# Fitting a nanobody to a response regulator

How can a binder cover a greasy helical surface while also satisfying the polar and charged groups around it? That is the problem posed by this site on a NarL/FixJ family DNA-binding response regulator from Nocardioides. All structures and binding effects here are predicted by computer, not measured at the bench.

Target sequence: MIRVVIADDHVLVRMGIGTILGEQRDITVCGSAGTGEDAVALARTLAPDVVLLDLSMPGCGGLAAAAEIVAANAGVHVLVHTCHGAPALIRAALAVGATGYLFKGADAGQIVDAVRAVHRGDVWLCPAAATALADDLLIEDSRPPRNRGGRPRHRRGPWVRRPTR

Starting nanobody: QVQLQESGGGLVQPGGSLRLSCAASGSIFGIYVMGWYRQAPGKQRELVAAINSYGSTYYADSVKGRFTISRDNAKNTVYLQMNSLKPEDTAVYYCTAYDSVTNTEYWGQGTQVTVSS

Backbone model:
């Protein structure tokens, strides 16, 4: 039985996602929170397997809540569920220890798959988030290396990442 | 794409009762939650009650014990039984349906409830 806390400031979102998850025989919603502070408190007191967390909640903010939940609660996985898809935000969520990133508008199957994946200890990214990170890596590969001696004309021609081997 | 048809509003004396109903039609397969908002003149919209397809409910603190939401899943219709009505309950009541998969809220046109002597 995968125990889930849903954290989102919108009551209908919490009820709707709770309905989708509650249809699964292996998943139960054990709590819900409308603020980041309440999500942190419920993670501590309920010790869920997964916190499904909106990043735009009022209070201390969703990213700060994710960091605190992960840092304070061994075995609790954070699955981000948000409208925001900027690559910097996706990277920041992963850096604080979230193991899943799911956009609002994902279908019921994607939501359920993400919960099961993060509970197994997998990193789960919805296709749009994975695409955003992949595109960001391609842009980063195109930039000149930050600390490459400062004199590009004698080091080499165009900045190219491909190895000669 | 989702249509919501409301009925049951009107004028009632304090202490009276009304029953609102709202039927959903159209592309309803992603609609797991239905409910009622209300908005009084000059005030922000307030979620009054909601119900999911399994019968789990939400009530605003201001209506607990007086209002009861129920659902007929076969008809995709929700009802709001409003008892012990107070002048403070005077508002336009909007049916809402929430598509959890697309994160989309659908709204009815609203029905006026007036509680006055």
């Amino acid at each position: 039985m995968i125990r889930v806390v849903i954290a989102d400031d919108h009551v209908l979102v919490r009820m709707g996602i709770g309905t989708i998850l509650g249809e699964q025989r292996d998943i139960t919603v054990c709590g819900s929170a409308g603020t980041g502070e309440d999500a942190v408190a419920l993670a501590r007191t309920l010790a869920p397997d997964v916190v499904l967390l909106d990043l735009s909640m009022p209070g201390c903010g969703g990213l700060a809540a994710a960091a605190e939940i992960v840092a304070a609660n061994a075995g609790v996985h954070v699955l981000v569920h948000t409208c925001h898809g900027a690559p910097a935000l996706i990277r920041a969520a992963l850096a604080v220890g979230a193991t899943g990133y799911l956009f609002k508008g994902a279908d019921a199957g994607q939501i359920v798959d993400a919960v099961r994946a993060v509970h197994r200890g997998d990193v789960w990214l919805c296709p749009a988030a994975a695409t955003a990170l992949a595109d960001d890596l391609l842009i980063e590969d195109s930039r000149p290396p930050r600390n490459r001696g400062g004199r590009p004309r004698h080091r080499r021609g165009p900045w190219v990442r491909r190895p000669t081997r | 794409q989702v249509q919501l048809q409301e009925s049951g509003g009107g004028l009632v004396q304090p202490g009276g009762s009304l029953r609102l109903s709202c039927a959903a039609s159209g592309s309803i397969f992603g609609i797991y939650v239905m409910g009622w908002y209300r908005q009084a003149p000059g005030k922000q919209r307030e979620l009054v009650a909601a119900i999911n397809s399994y019968g789990s409910t939400y009530y605003a603190d201001s209506v607990k014990g007086r209002f009861t939401i129920s659902r007929d899943n076969a008809k995709n219709t929700v009802y709001l039984q409003m008892n012990s009505l107070k002048p403070e309950d005077t508002a336009v009541y909007y049916c809402t349906a929430y598509d959890s998969v697309t994160n989309t809220e659908y709204w009815g046109q609203g029905t006026q409830v007036t509680v006055s002597s």

At the outset, the nanobody covers the target's nonpolar Val11, Leu12, Val13, Met15 and Ile20, and forms hydrogen bonds to its His10, Thr19 and Glu23. Every substitution is in the binder. Each mutant is built from and compared with the parent, meaning the best design so far.

## 1. Y58F and T104Y

Binder Tyr58 in CDR2 rests on target Val11 and Met15, while binder Thr104 in CDR3 has no steady partner. Do Y58F and T104Y bring about stronger binding? No, predicted binding about matches the parent's, and neither is kept. Phe58, lacking the hydroxyl, retains only the Val11 contact, and Tyr104 finds no steady partner either.

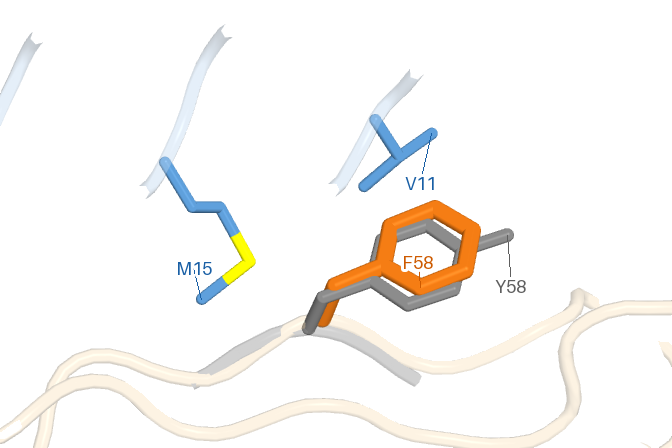
Y58F, with the old side chain in gray, the new one in orange, and target Val11 and Met15 in blue. In every panel, a dashed line is a polar contact in that particular model; the discussion ignores those that don't recur across predictions.

## 2. Y32N and I51P

Binder Tyr32 in CDR1 lies against target Ile20, and binder Ile51 in CDR2 grazes target Met15. Would Y32N with I51P be a step backward? Yes, predicted binding worsens, so the parent stays. The mutant cannot be placed reliably. Asparagine offers less nonpolar surface and proline may distort the backbone, but their effects cannot be separated.

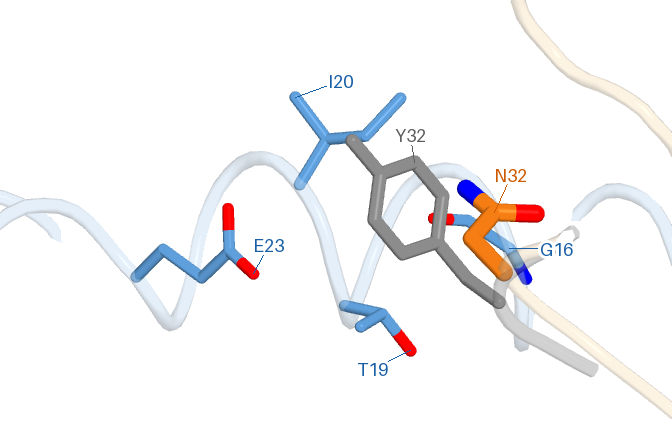
Y32N, laid onto the parent's pose, with target Gly16, Thr19, Ile20 and Glu23.

## 3. Y54D and Y98L

Binder Tyr54 in CDR2 touches target Thr19 and hydrogen-bonds to target Glu23; binder Tyr98 in CDR3 covers target Leu12 and Val13. Is the mutant with Y54D and Y98L worth synthesizing for tighter binding? No, it is predicted to bind worse and is dropped. Its pose is uncertain. Aspartate may repel Glu23, and leucine may cover less than the ring does.

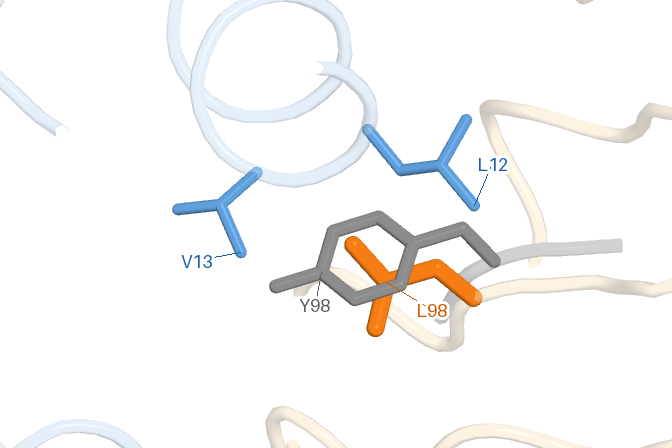
Y98L with target Leu12 and Val13.

## 4. T102G and T104Y

In the binder's CDR3, Thr102 brushes target Gly105, and Thr104 makes no lasting contact. With T102G and T104Y, is the binder expected to keep, gain or lose binding? It is expected to gain, and becomes the parent.

Neither new residue adds a contact, while binder Tyr54 trades its hydrogen bond to target Glu23 for contact with target Gly22. These changes do not clearly explain the gain, though glycine may let the loop settle differently.

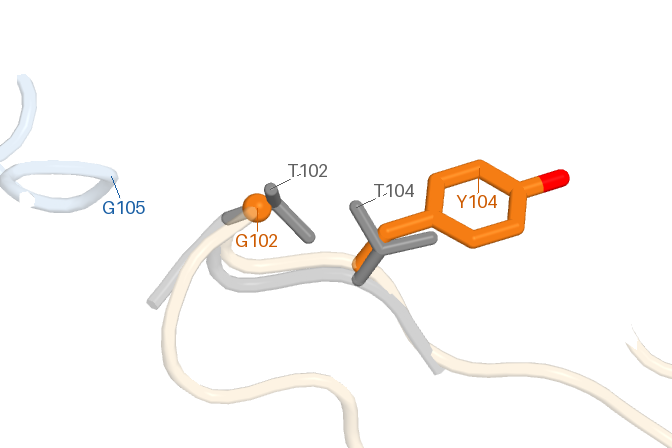
T102G and T104Y with target Gly105.

## 5. E105S

Binder Glu105 in CDR3 leans on target Leu12. Is binding preserved with E105S? Yes, the prediction is essentially unchanged, and the parent stays. Serine hardly reaches Leu12, and binder Tyr54 leaves target Gly22, which suggests that neither contact contributes much.

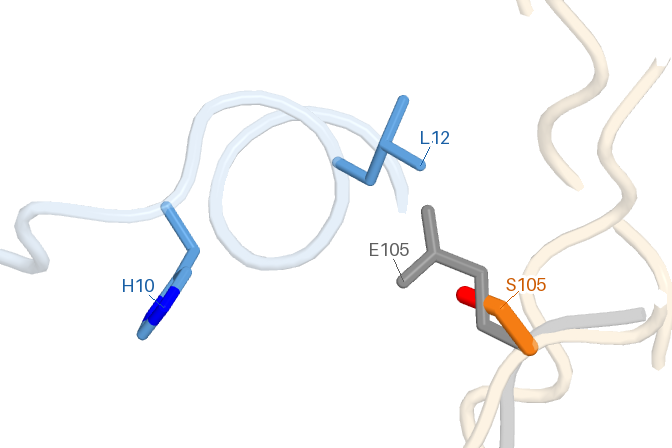
E105S with target His10 and Leu12.

## 6. S56W

Binder Ser56 in CDR2 just reaches target Met15. Does S56W give stronger binding than the parent's? No, computed binding weakens, and serine stays. No dependable pose emerges, but the large indole ring may be hard to accommodate at this edge of the interface.

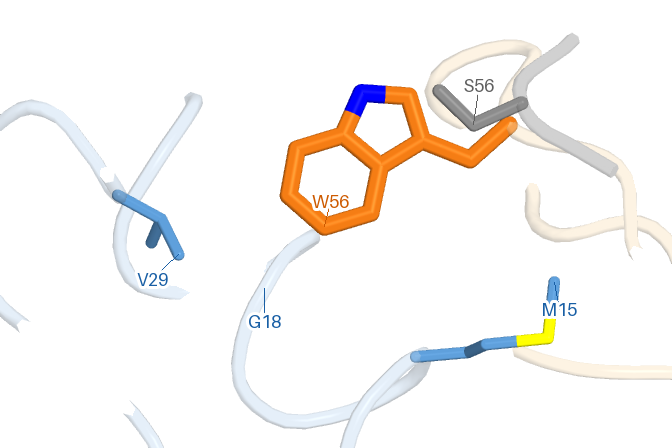
S56W with target Met15, Gly18 and Val29.

## 7. Y98R

Binder Tyr98 sits on target Leu12 and Val13. Would Y98R set this binder back? Yes, predicted binding worsens sharply, and tyrosine stays. The mutant has no well-defined placement. Arginine probably fares badly because it brings a charge to hydrocarbon side chains that cannot make up for the water it must shed.

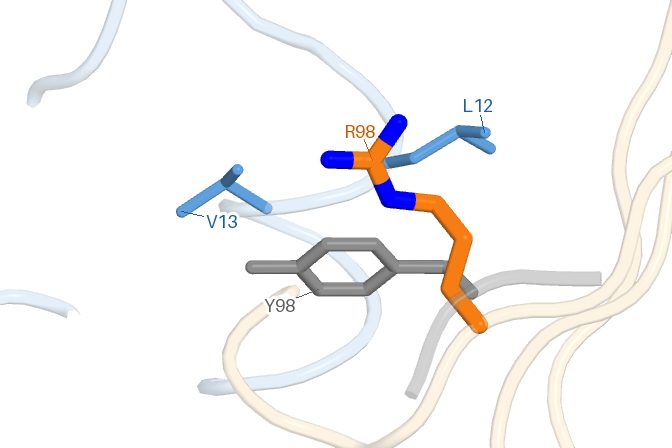
Y98R with target Leu12 and Val13.

## 8. Y32S and G102T

Binder Tyr32 now contacts target Thr19 and Ile20, and binder Gly102 skims target Gly105. Is Y32S with G102T worth making if the goal is tighter binding? No, it is modelled to bind worse and is set aside. Ser32 keeps Thr19 but loses Ile20, and the restored Thr102 has no steady contact. Lost nonpolar packing, lost loop flexibility or both could be responsible.

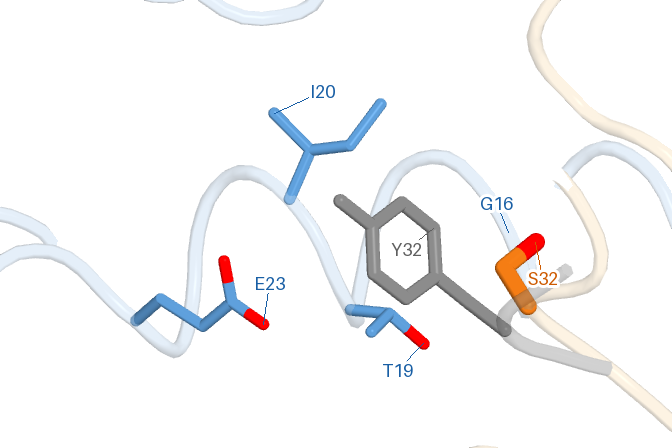
Y32S with target Gly16, Thr19, Ile20 and Glu23.

## 9. S56V

Binder Ser56 still lies at the fringe of target Met15. Should we expect S56V to keep, gain or lose binding? It is predicted to keep it, and the parent is unchanged. Valine also only grazes Met15, while binder Tyr54 regains its hydrogen bond to target Glu23 and leaves target Gly22. Position 56 seems to tolerate a modest side chain better than tryptophan.

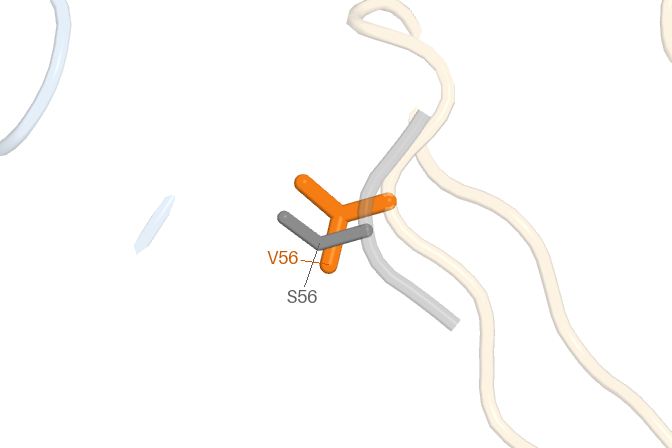
S56V, with no target residue near enough to be drawn.

## 10. Y32T and I51W

Binder Tyr32 rests against target Thr19 and Ile20, and binder Ile51 scarcely meets target Met15. Is binding preserved with Y32T and I51W? No, it is greatly reduced in the prediction, and both are discarded. Without a trustworthy pose, the cause is open: threonine may be too short to reach Ile20, or tryptophan may disturb the packing beneath CDR2.

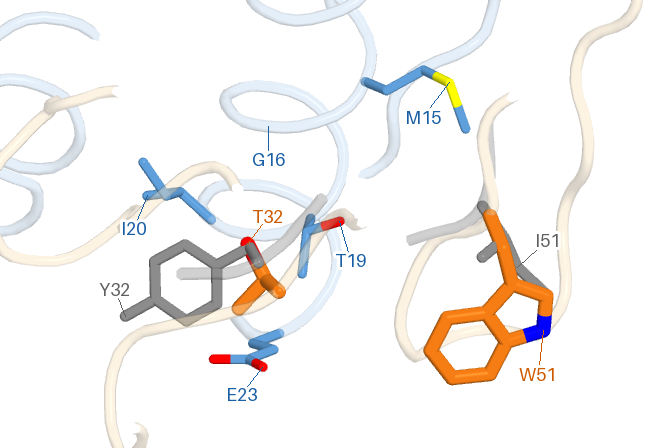
Y32T and I51W with target Met15, Gly16, Thr19, Ile20 and Glu23.

## 11. Y58M and Y98K

Binder Tyr58 touches target Val11, and binder Tyr98 covers target Leu12 and Val13. Do Y58M and Y98K strengthen binding? No, predicted binding weakens greatly, and the parent stays. The mutant's placement is unresolved. As with Y98R, a charge against nonpolar residues is a plausible cause, although Y58M may contribute.

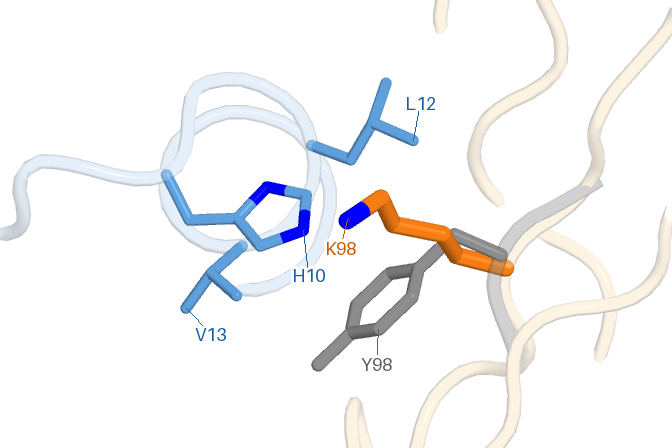
Y98K, laid onto the parent's pose, with target His10, Leu12 and Val13.

## 12. T57F and V101R

Binder Thr57 in CDR2 lightly touches target Met15, as binder Val101 in CDR3 does target Gly105 and Ala106. Would T57F with V101R be a step backward? No, it is a large predicted step forward, and the mutant becomes the parent.

Both new side chains make only glancing contacts, with Arg101 now also reaching target Asp107. However, the pose shifts. Binder Ser100 gains a backbone-to-backbone hydrogen bond with target Ala108, binder Val33 meets target Leu12, and binder Tyr98 meets target Gly16. Binder Leu47 and Glu105 leave target Leu12, and binder Tyr54 leaves target Gly22. The new seating, perhaps helped by attraction between arginine and aspartate, may explain the gain, but neither substitution can be credited alone.

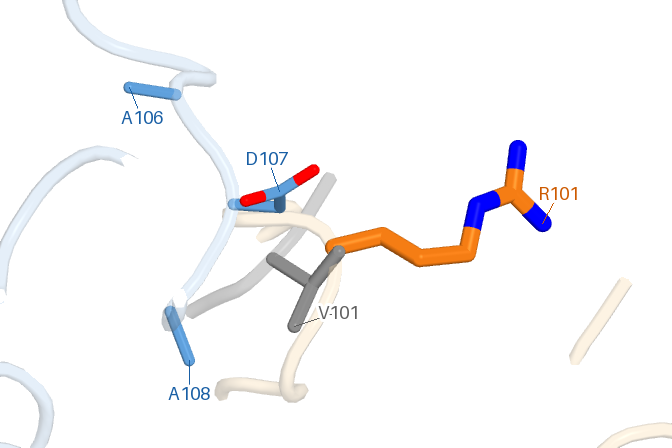
V101R with target Ala106, Asp107 and Ala108.

## 13. Y32K

In this pose, binder Tyr32 contacts target Thr19, Ile20, Glu23 and Ala108. Is Y32K worth synthesizing for tighter binding? Likely yes: predicted binding improves, and this mutant is the new parent. Lys32 keeps Thr19 and Ile20 and forms a salt bridge with Glu23. Its long hydrocarbon stem apparently supplies packing that the shorter asparagine, serine and threonine may not, while its tip pairs with the acid.

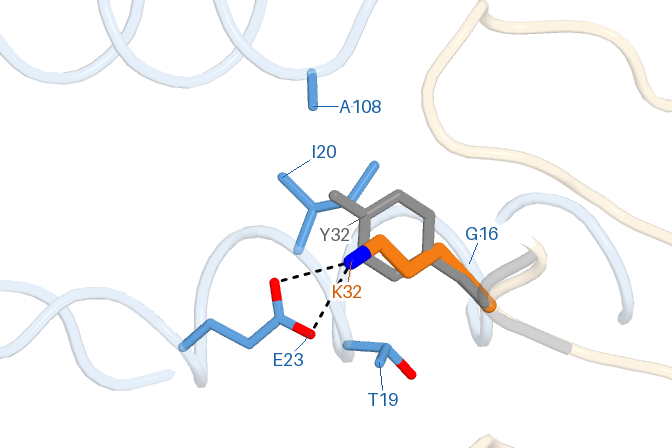
Y32K with target Gly16, Thr19, Ile20, Glu23 and Ala108.

## 14. G30S and V33A

In the binder's CDR1, Gly30 has no steady partner, and Val33 nestles against target Leu12 and Met15. Is G30S with V33A expected to keep, gain or lose binding? It is expected to lose, so the parent stays.

Ser30 remains unengaged, and Ala33 keeps only Met15. Binder Lys32 and Asn52 rearrange their contacts, and binder Tyr54 loses its hydrogen bond to target Glu23. Alanine may leave the interface underfilled, though its effect is not isolated.

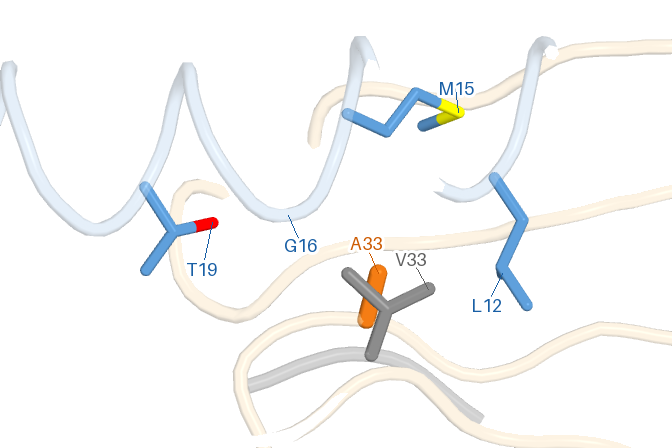
V33A with target Leu12, Met15, Gly16 and Thr19.

## 15. V33L and S100P

Binder Val33 contacts target Leu12 and Met15, and the backbone of binder Ser100 hydrogen-bonds to that of target Ala108. Is binding preserved with V33L and S100P? No, computed binding falls steeply, and neither is kept. No reliable pose is found. Leucine may overfill the space, while proline, rigid and lacking an amide hydrogen, may disrupt the backbone pairing.

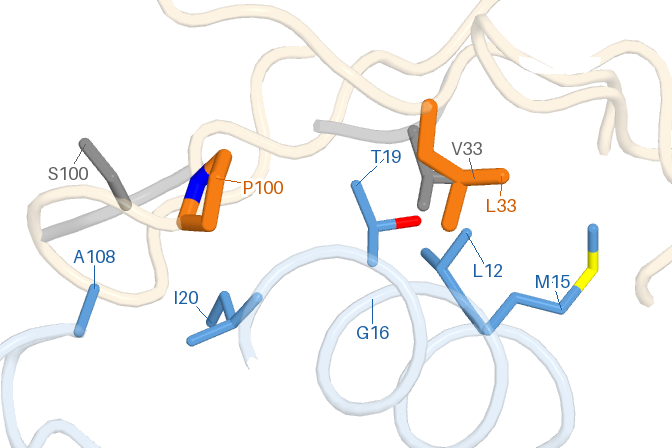
V33L and S100P with target residues including Leu12, Met15 and Ala108.

## 16. F57A and Y104R

Binder Phe57 brushes target Met15, and binder Tyr104 by now lies against target His10 and Val13. Do F57A and Y104R bring about stronger binding? No, predicted binding is far weaker, and the parent stays. Neither new residue holds a steady contact. Binder Ser100 picks up target Ile20, and binder Asn103 picks up target Lys104 and Gly105, but these apparently cannot make up for removing the two rings.

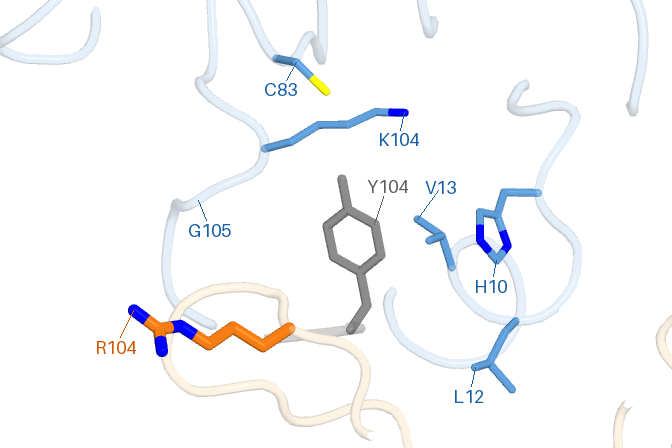
Y104R with target residues including His10, Val13 and Lys104.

## 17. V33A and Y104V

Binder Val33 sits against target Leu12 and Met15, and binder Tyr104 against target His10 and Val13. Would V33A with Y104V be a step backward? Yes, modelled binding worsens greatly, and both are dropped.

Ala33 keeps both partners this time, but Val104 holds neither of the tyrosine's. Among other shifts, binder Thr96 leaves target Leu12, and binder Tyr54 loses its hydrogen bond to target Glu23. The drop exceeds that of mutant 14, which also carries V33A, hinting that the ring at 104 matters.

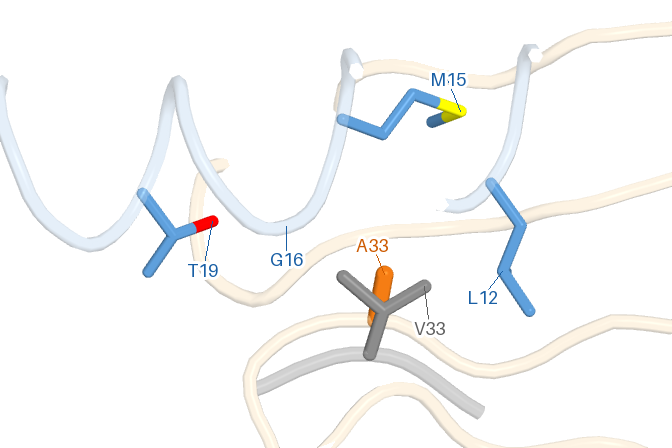
V33A with target Leu12, Met15, Gly16 and Thr19.

## What this target wants from a binder

The best design is mutant 13, which carries Y32K, T57F, V101R, T102G and T104Y. It is predicted to bind far better than the starting nanobody, with a confidently modelled interface.

Final sequence: QVQLQESGGGLVQPGGSLRLSCAASGSIFGIKVMGWYRQAPGKQRELVAAINSYGSFYYADSVKGRFTISRDNAKNTVYLQMNSLKPEDTAVYYCTAYDSRGNYEYWGQGTQVTVSS

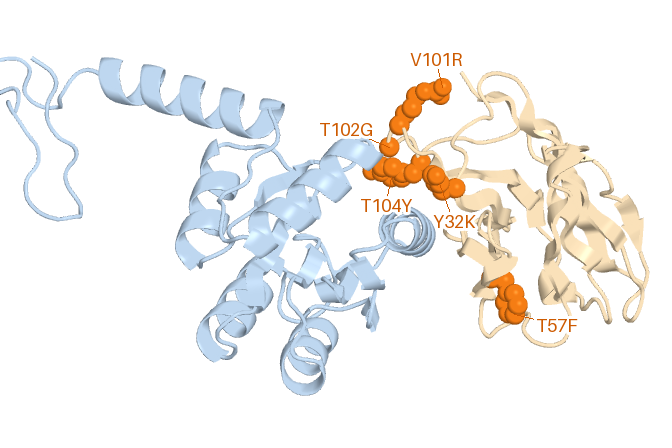
The final complex, with the target in pale blue, the binder in pale orange, and side chains that differ from the start as orange spheres.

The predictions favor uncharged, closely fitting cover for the target's Val11, Leu12, Val13 and Met15. The binder supplies this through aromatic rings at 58, 98 and 104 and a medium-sized valine at 33, supported by Leu47, Ala50 and Thr96.

Toward the polar edge, they favor a long, positive side chain at binder position 32 that spans target Thr19 and Ile20 and pairs with target Glu23, alongside hydrogen bonds from binder Asn52 and Tyr54. They also favor the binder's Phe57 and Arg101 as a pair, Gly102 together with Tyr104, and a Ser100 backbone free to bond with target Ala108.

Binder position 105 appears to tolerate serine, and 56 valine. The predictions argue against positive charge at 98 and great bulk at 56. With less certainty, because these substitutions come in pairs, they also disfavor short side chains at 32, resizing 33, aspartate at 54, tryptophan at 51, proline at 51 or 100, and loss of the ring at 104.